# Redesigning a nanobody against a bacterial ASCH domain protein

The target, an ASCH domain-containing protein: MKKYPAISIVSPNGENIARGIKTIEVRSWKPTIDLNTDLVIVENEIFLRGLGQTDPNARAVAIVKIRNIREFTEDDIQAACASYWQEGYYSWELYDIRPLSTKPKVMAKRGIYEVSI

The starting nanobody: QVKLEESGGGLVQAGGSLRLSCAASERIITKYNMAWFRQAPGAEREFVAVILKRGGRTYYADSVKGRFTISRDNAKVTVYLQMNNLKREDTAVYFCAVLRGIPDSNPRGGAEYWGQGTQVTVSS

In silico complex, binder last:
Amino acid sequence: MKKYPAISIVSPNGENIARGIKTIEVRSWKPTIDLNTDLVIVENEIFLRGLGQTDPNARAVAIVKIRNIREFTEDDIQAACASYWQEGYYSWELYDIRPLSTKPKVMAKRGIYEVSI
Amino acid sequence: QVKLEESGGGLVQAGGSLRLSCAASERIITKYNMAWFRQAPGAEREFVAVILKRGGRTYYADSVKGRFTISRDNAKVTVYLQMNNLKREDTAVYFCAVLRGIPDSNPRGGAEYWGQGTQVTVSS
């Protein structure tokens, strides 16, 4: 098993990344990992609201890399699979998208965390 | 405790109109983006419309753009969805939601509170 940084994304947008439909992830914060580093996409069903909340039934669905971080713009809505634009967000440009067919079960957490898969 | 109560659903002929209402606390509609979602039988809940907390900017799913209008009345602490030129494909349970403002995903993932839903049925 190998250790990776991971981020949680609520269904169905993890699958959208795995399928190559969603090529931009949008967050109000910049990632703490280096660009061009492997990042595991974990898909979960429920938004994790409180400190310490987890989802033990989440699945790792893809491994990606981040090419660039820039301001989120209205032109990014489609590639982000977003419903709307709002000021104050960053677009994380994703590339090297590798779907995980086994979809190993993982515990989803908030922010960037570590998984072994 | 946050409470969202939808009303105004019903049976309507294709081409007709309905206005949905969502009663919410004053604290919620002035502090959060407010949205409508819908769920047809056997389908996943899908985004319909959002009104942003500041400036009142609105966004719509492509399938309803030009036919539906989201609005809010801060004095009545109510969010509305005016639905015009209704089609059979608009048949669904409609839900009001409070969003925490994650614009990149299906806003369902950013929804903090949901109403119980109101049924809209569009007949031919």

Residues are numbered sequentially along each chain, without an antibody numbering scheme. Nothing here is measured in a laboratory: every structure and every outcome is computed.

The starting site centres on a target loop running from S83 to Y89. Nanobody V50, L52, Y59, L99 and P103 gather around target Y84. At the edges, nanobody R57 forms a salt bridge with target E74, and nanobody N33 hydrogen-bonds to target Q86. Each mutant is built from, and compared with, the best design so far, called the incumbent.

## Y59->F and S105->Q

Replacing nanobody Y59 with phenylalanine and S105 with glutamine leaves predicted binding about level. In CDR2, F59 gives up the hydrogen bond to target E74 but still packs against target E74, I77, Y84 and W85. In CDR3, S105 only grazes target N13, whereas Q105 rests on target F47. The effects may be small or may cancel. The starting design remains the incumbent.

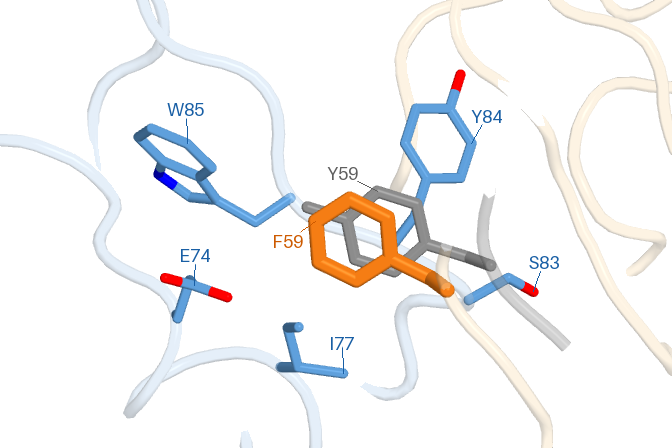
Y59->F near target E74, I77, Y84 and W85, with the old side chain gray, the new one orange and target residues blue. Dashes in these pictures mark polar contacts in a single prediction; the text goes by what most predictions agree on, which may be fewer bonds.

## N33->A and L52->Y

Together, N33->A in CDR1 and L52->Y in CDR2 bring a predicted loss. Alanine cannot make the side-chain hydrogen bond to target Q86, and tyrosine may be too bulky where leucine meets target Y84. The mutant has no reliable modelled placement, so either could be responsible. Both are dropped.

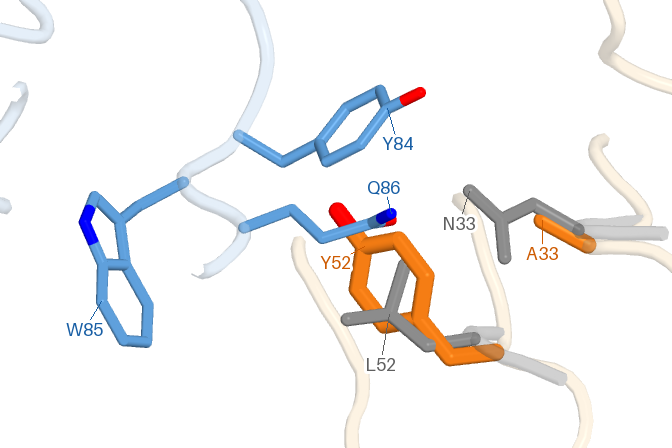
L52->Y and N33->A laid onto the earlier pose, beside target Y84, W85 and Q86.

## Y59->H and P107->N

Y59->H, paired with P107->N in CDR3, gives a predicted loss. Histidine offers a smaller, more polar ring to target I77, Y84 and W85. P107 only brushes target S83, but removing it could loosen the loop. With the docking uncertain, both explanations are conjecture, and the incumbent stands.

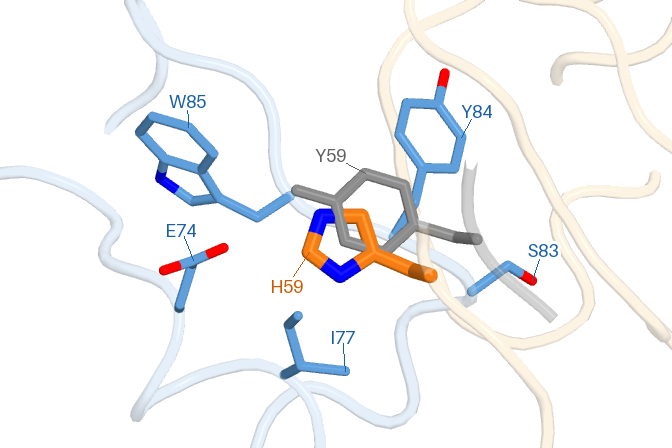
Y59->H near target E74, I77, Y84 and W85.

## I102->P

The single CDR3 replacement I102->P produces a large predicted gain. Isoleucine makes only glancing contact with target Y84 and Y89, while proline packs against target F47 and Y89. Its ring suits aromatic surfaces and, next to nanobody P103, probably stiffens the loop in a shape that fits. This mutant becomes the incumbent.

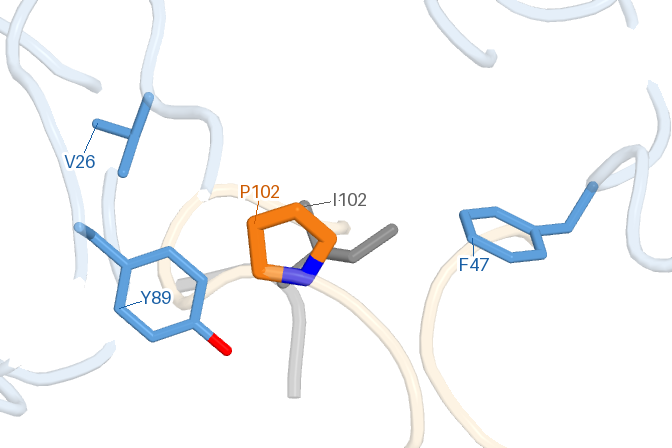
I102->P among target V26, F47 and Y89.

## Y59->F and N106->I

Combining Y59->F with N106->I in CDR3 yields a predicted gain. F59 keeps the packing on target Y84 and W85 but lets go of target E74 and I77. Position 106 trades a hydrogen bond to the backbone of target S11 for packing on target S83 and Y84. Since Y59->F appeared earlier in a neutral pair, isoleucine is a plausible contributor, though neither is tested alone. Both are carried forward.

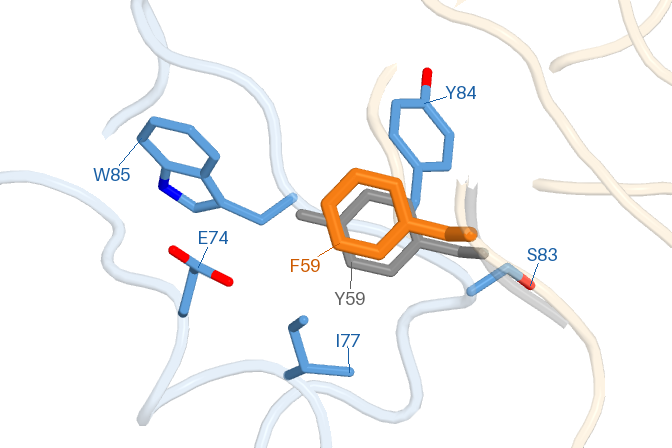
Y59->F beside target E74, I77, Y84 and W85.

## R57->Y and R108->L

A large predicted loss follows R57->Y in CDR2 and R108->L in CDR3. The arginines form salt bridges with target E74 and E45, respectively. Y57 instead packs on target W85, and L108 on target V10 and P12, while nanobody L52 and I106 leave target Y84. The new packing apparently cannot make up for the lost charge pairs, and the mutant is discarded.

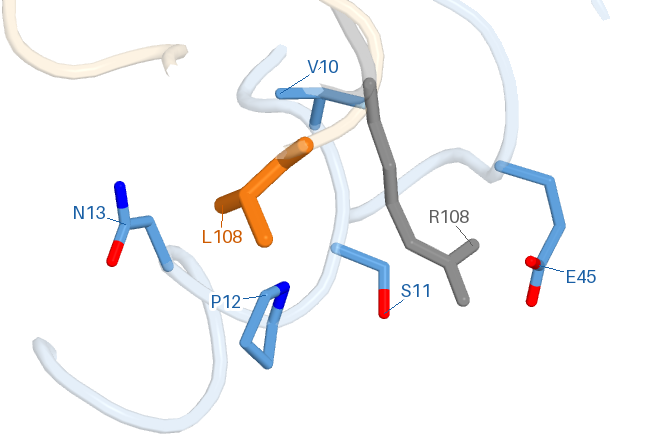
R108->L near target V10, S11, P12 and E45.

## R100->Y and P103->I

Making R100->Y and P103->I in CDR3 causes a large predicted loss. R100 lies only lightly against target R49, but P103 nestles among target F72, Y84 and Y89 and makes a backbone hydrogen bond with target S83. That makes the proline the likelier cause, although no dependable complex emerges to confirm it. Neither replacement is kept.

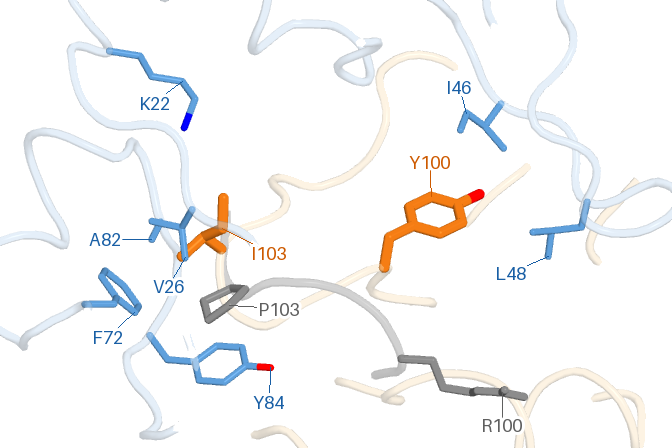
P103->I and R100->Y, with target residues including V26, F72, A82 and Y84.

## K53->N and I106->P

With K53->N in CDR2 and I106->P in CDR3, the result is a predicted gain. Lysine scarcely reaches target Q86, whereas asparagine hydrogen-bonds to it. Position 106 moves from target S83 and Y84 to the nonpolar target V10 and P12. Nanobody L52 also gains packing on target Q86, and nanobody D104 on target A80. Either replacement could account for the gain, and both enter the incumbent.

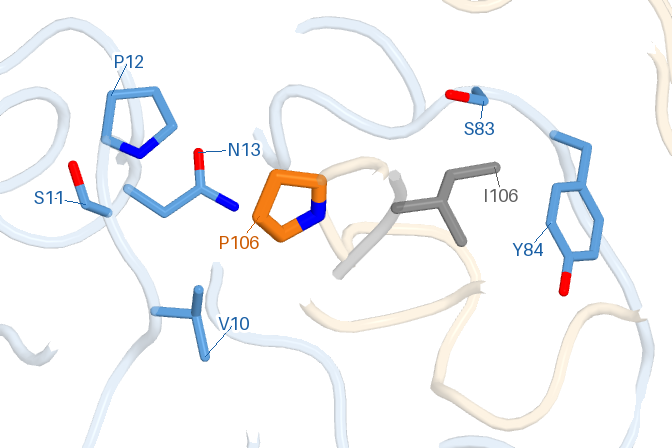
I106->P with target V10, P12, S83 and Y84.

## R108->Q and E112->T

The CDR3 pair R108->Q and E112->T leads to a large predicted loss. Each removes a charge used in a salt bridge, R108 with target E45 and E112 with target R49. The mutant cannot be placed with confidence, and this pair cannot show which bridge matters. The incumbent is retained.

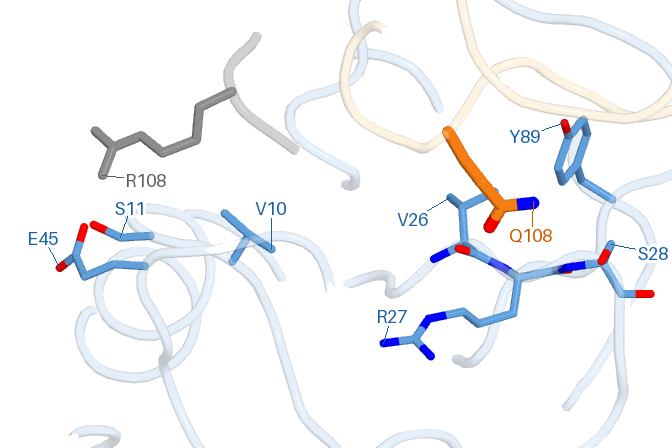
R108->Q laid onto the earlier pose, near target V10, S11 and E45.

## R108->Q

On its own, R108->Q also gives a large predicted loss, again without a trustworthy docking. Glutamine is polar, but shorter than arginine and uncharged. Like the earlier leucine, it cannot form a salt bridge with target E45, which suggests that this position needs positive charge. Arginine stays.

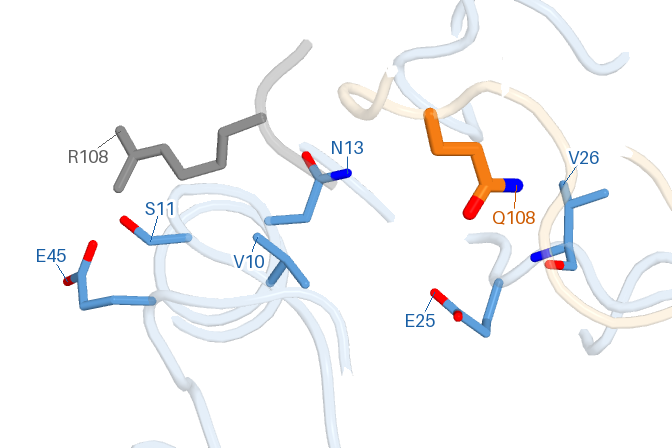
R108->Q overlaid on the earlier pose, with target V10, N13, E25 and E45.

## V50->P and P103->G

V50->P in CDR2 and P103->G in CDR3 incur a large predicted loss. P50 packs on target Y84 as valine does. G103, however, abandons the aromatic cluster and target S83 for a backbone hydrogen bond to target N13. The nanobody shifts, and its N53 loses the bond to target Q86. Glycine's flexibility and missing side chain may be to blame, though proline could also distort the strand at 50. Both are rejected.

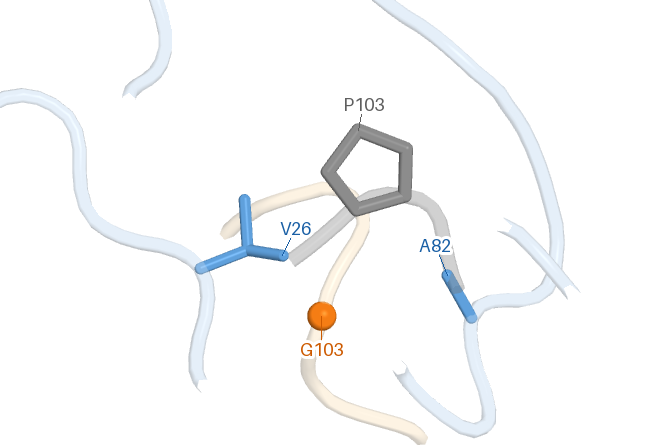
P103->G near target V26 and A82, with the old nanobody laid onto the new pose.

## E112->T

Taken alone, E112->T makes little predicted difference. The salt bridge and packing with target R49 disappear, while nanobody G109 gains a backbone hydrogen bond with target F47 and nanobody A111 packs on that residue. These contacts may compensate. Unlike the bridge to target E45, this one appears dispensable. The incumbent keeps E112.

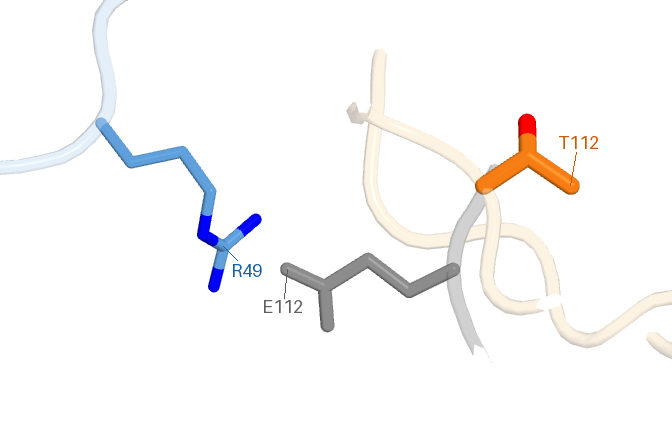
E112->T beside target R49.

## L99->V and D104->Q

In CDR3, L99->V with D104->Q results in a large predicted loss. V99 preserves the contact with target Y84. D104 forms a salt bridge with target K22, hydrogen-bonds to target N13 and the backbone of target V26, and packs on target V26, A80 and A82. The longer, neutral glutamine retains only faint contacts. Aspartate's network therefore seems valuable, despite the like charge of target E25 nearby. The pair is set aside.

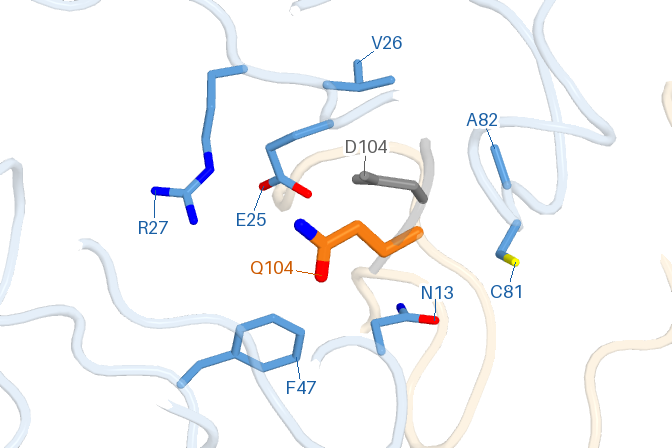
D104->Q among target N13, E25, V26 and A82.

## D104->W

D104->W alone carries a large predicted loss. Tryptophan packs on target I9, R27 and F47 but reproduces none of aspartate's polar bonds, and nanobody L52 and N53 lose their hold on target Q86. Together with the glutamine mutant, this suggests that the pocket needs a short, negatively charged side chain. Aspartate is retained.

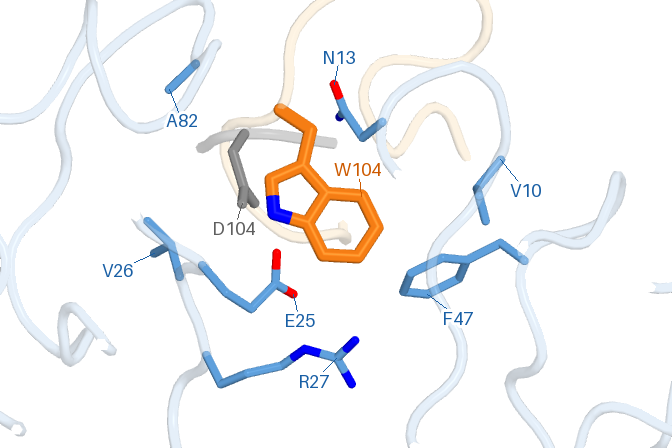
D104->W with target N13, E25, V26, R27 and F47.

## N53->S and R54->K

Predicted binding is roughly unchanged by N53->S and R54->K in CDR2. Serine loses the hydrogen bond to target Q86, and nanobody N33 loses one to target Y84. K54 forms a salt bridge with target E87, where arginine has no lasting contact. These changes may offset one another, and the incumbent stays.

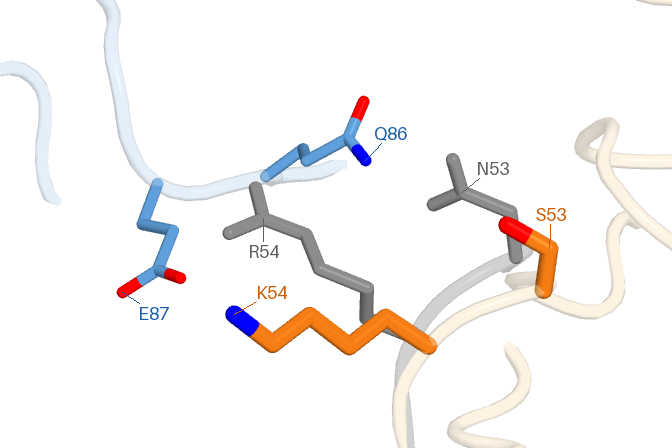
R54->K and N53->S beside target Q86 and E87.

## P103->Q

The lone replacement P103->Q produces a large predicted loss. Glutamine packs on target V26, giving up target F72, Y84 and Y89 and the backbone bond with target S83. The nanobody shifts, breaking the hydrogen bonds from its N53 to target Q86 and its D104 to target N13. All three substitutes for P103 accompany large losses, and this one isolates the position. Proline probably both fills the aromatic cluster and sets the loop's shape, and it is kept.

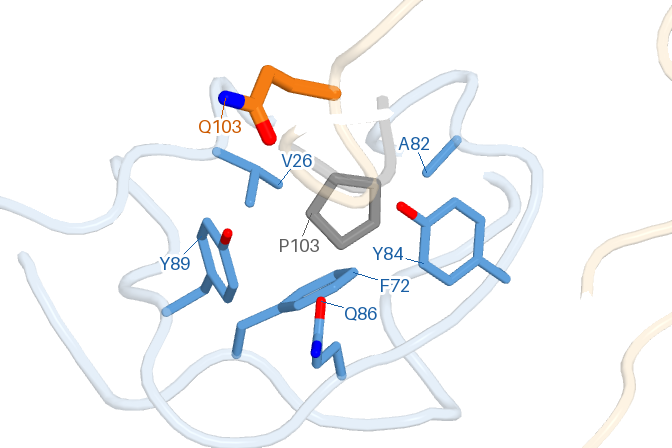
P103->Q among target V26, F72, Y84 and Y89.

## What the target wants from a binder

The best design carries K53->N, Y59->F, I102->P and N106->P, the last by way of isoleucine. It shows a large predicted gain over the start, with a confidently modelled interface.

Its sequence: QVKLEESGGGLVQAGGSLRLSCAASERIITKYNMAWFRQAPGAEREFVAVILNRGGRTFYADSVKGRFTISRDNAKVTVYLQMNNLKREDTAVYFCAVLRGPPDSPPRGGAEYWGQGTQVTVSS

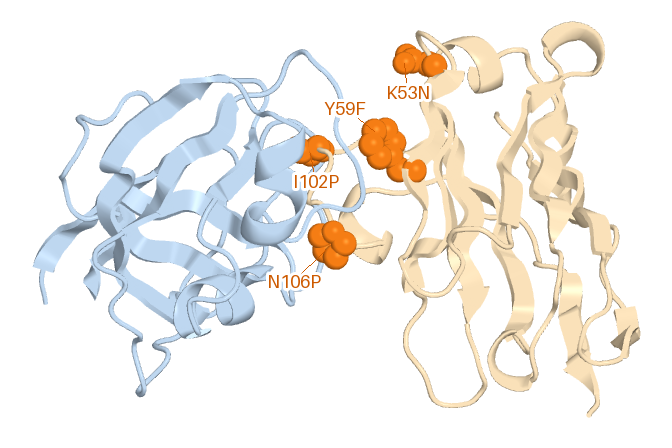
The final complex, with the target pale blue, the nanobody pale orange and side chains that differ from the start as orange spheres.

The predictions favor a compact, proline-rich CDR3. Nanobody P102 and P103 have the clearest support, fitting against target V26, F72, Y84 and Y89. Nanobody P106 covers target V10 and P12, though its own contribution is not isolated. Nonpolar nanobody V50, L52, F59 and L99 complete the packing around target Y84.

They also favor two charges: a short acid at nanobody 104, facing target K22, and arginine at nanobody 108, facing target E45. Nanobody R57 pairs with target E74, but is only ever changed alongside R108. The bridge from nanobody E112 and the polar contacts of nanobody 53 and 54 look more negotiable.

The changes to avoid, on these predictions, are removing the proline at 103, putting a larger neutral residue at 104, and taking the charge from 108.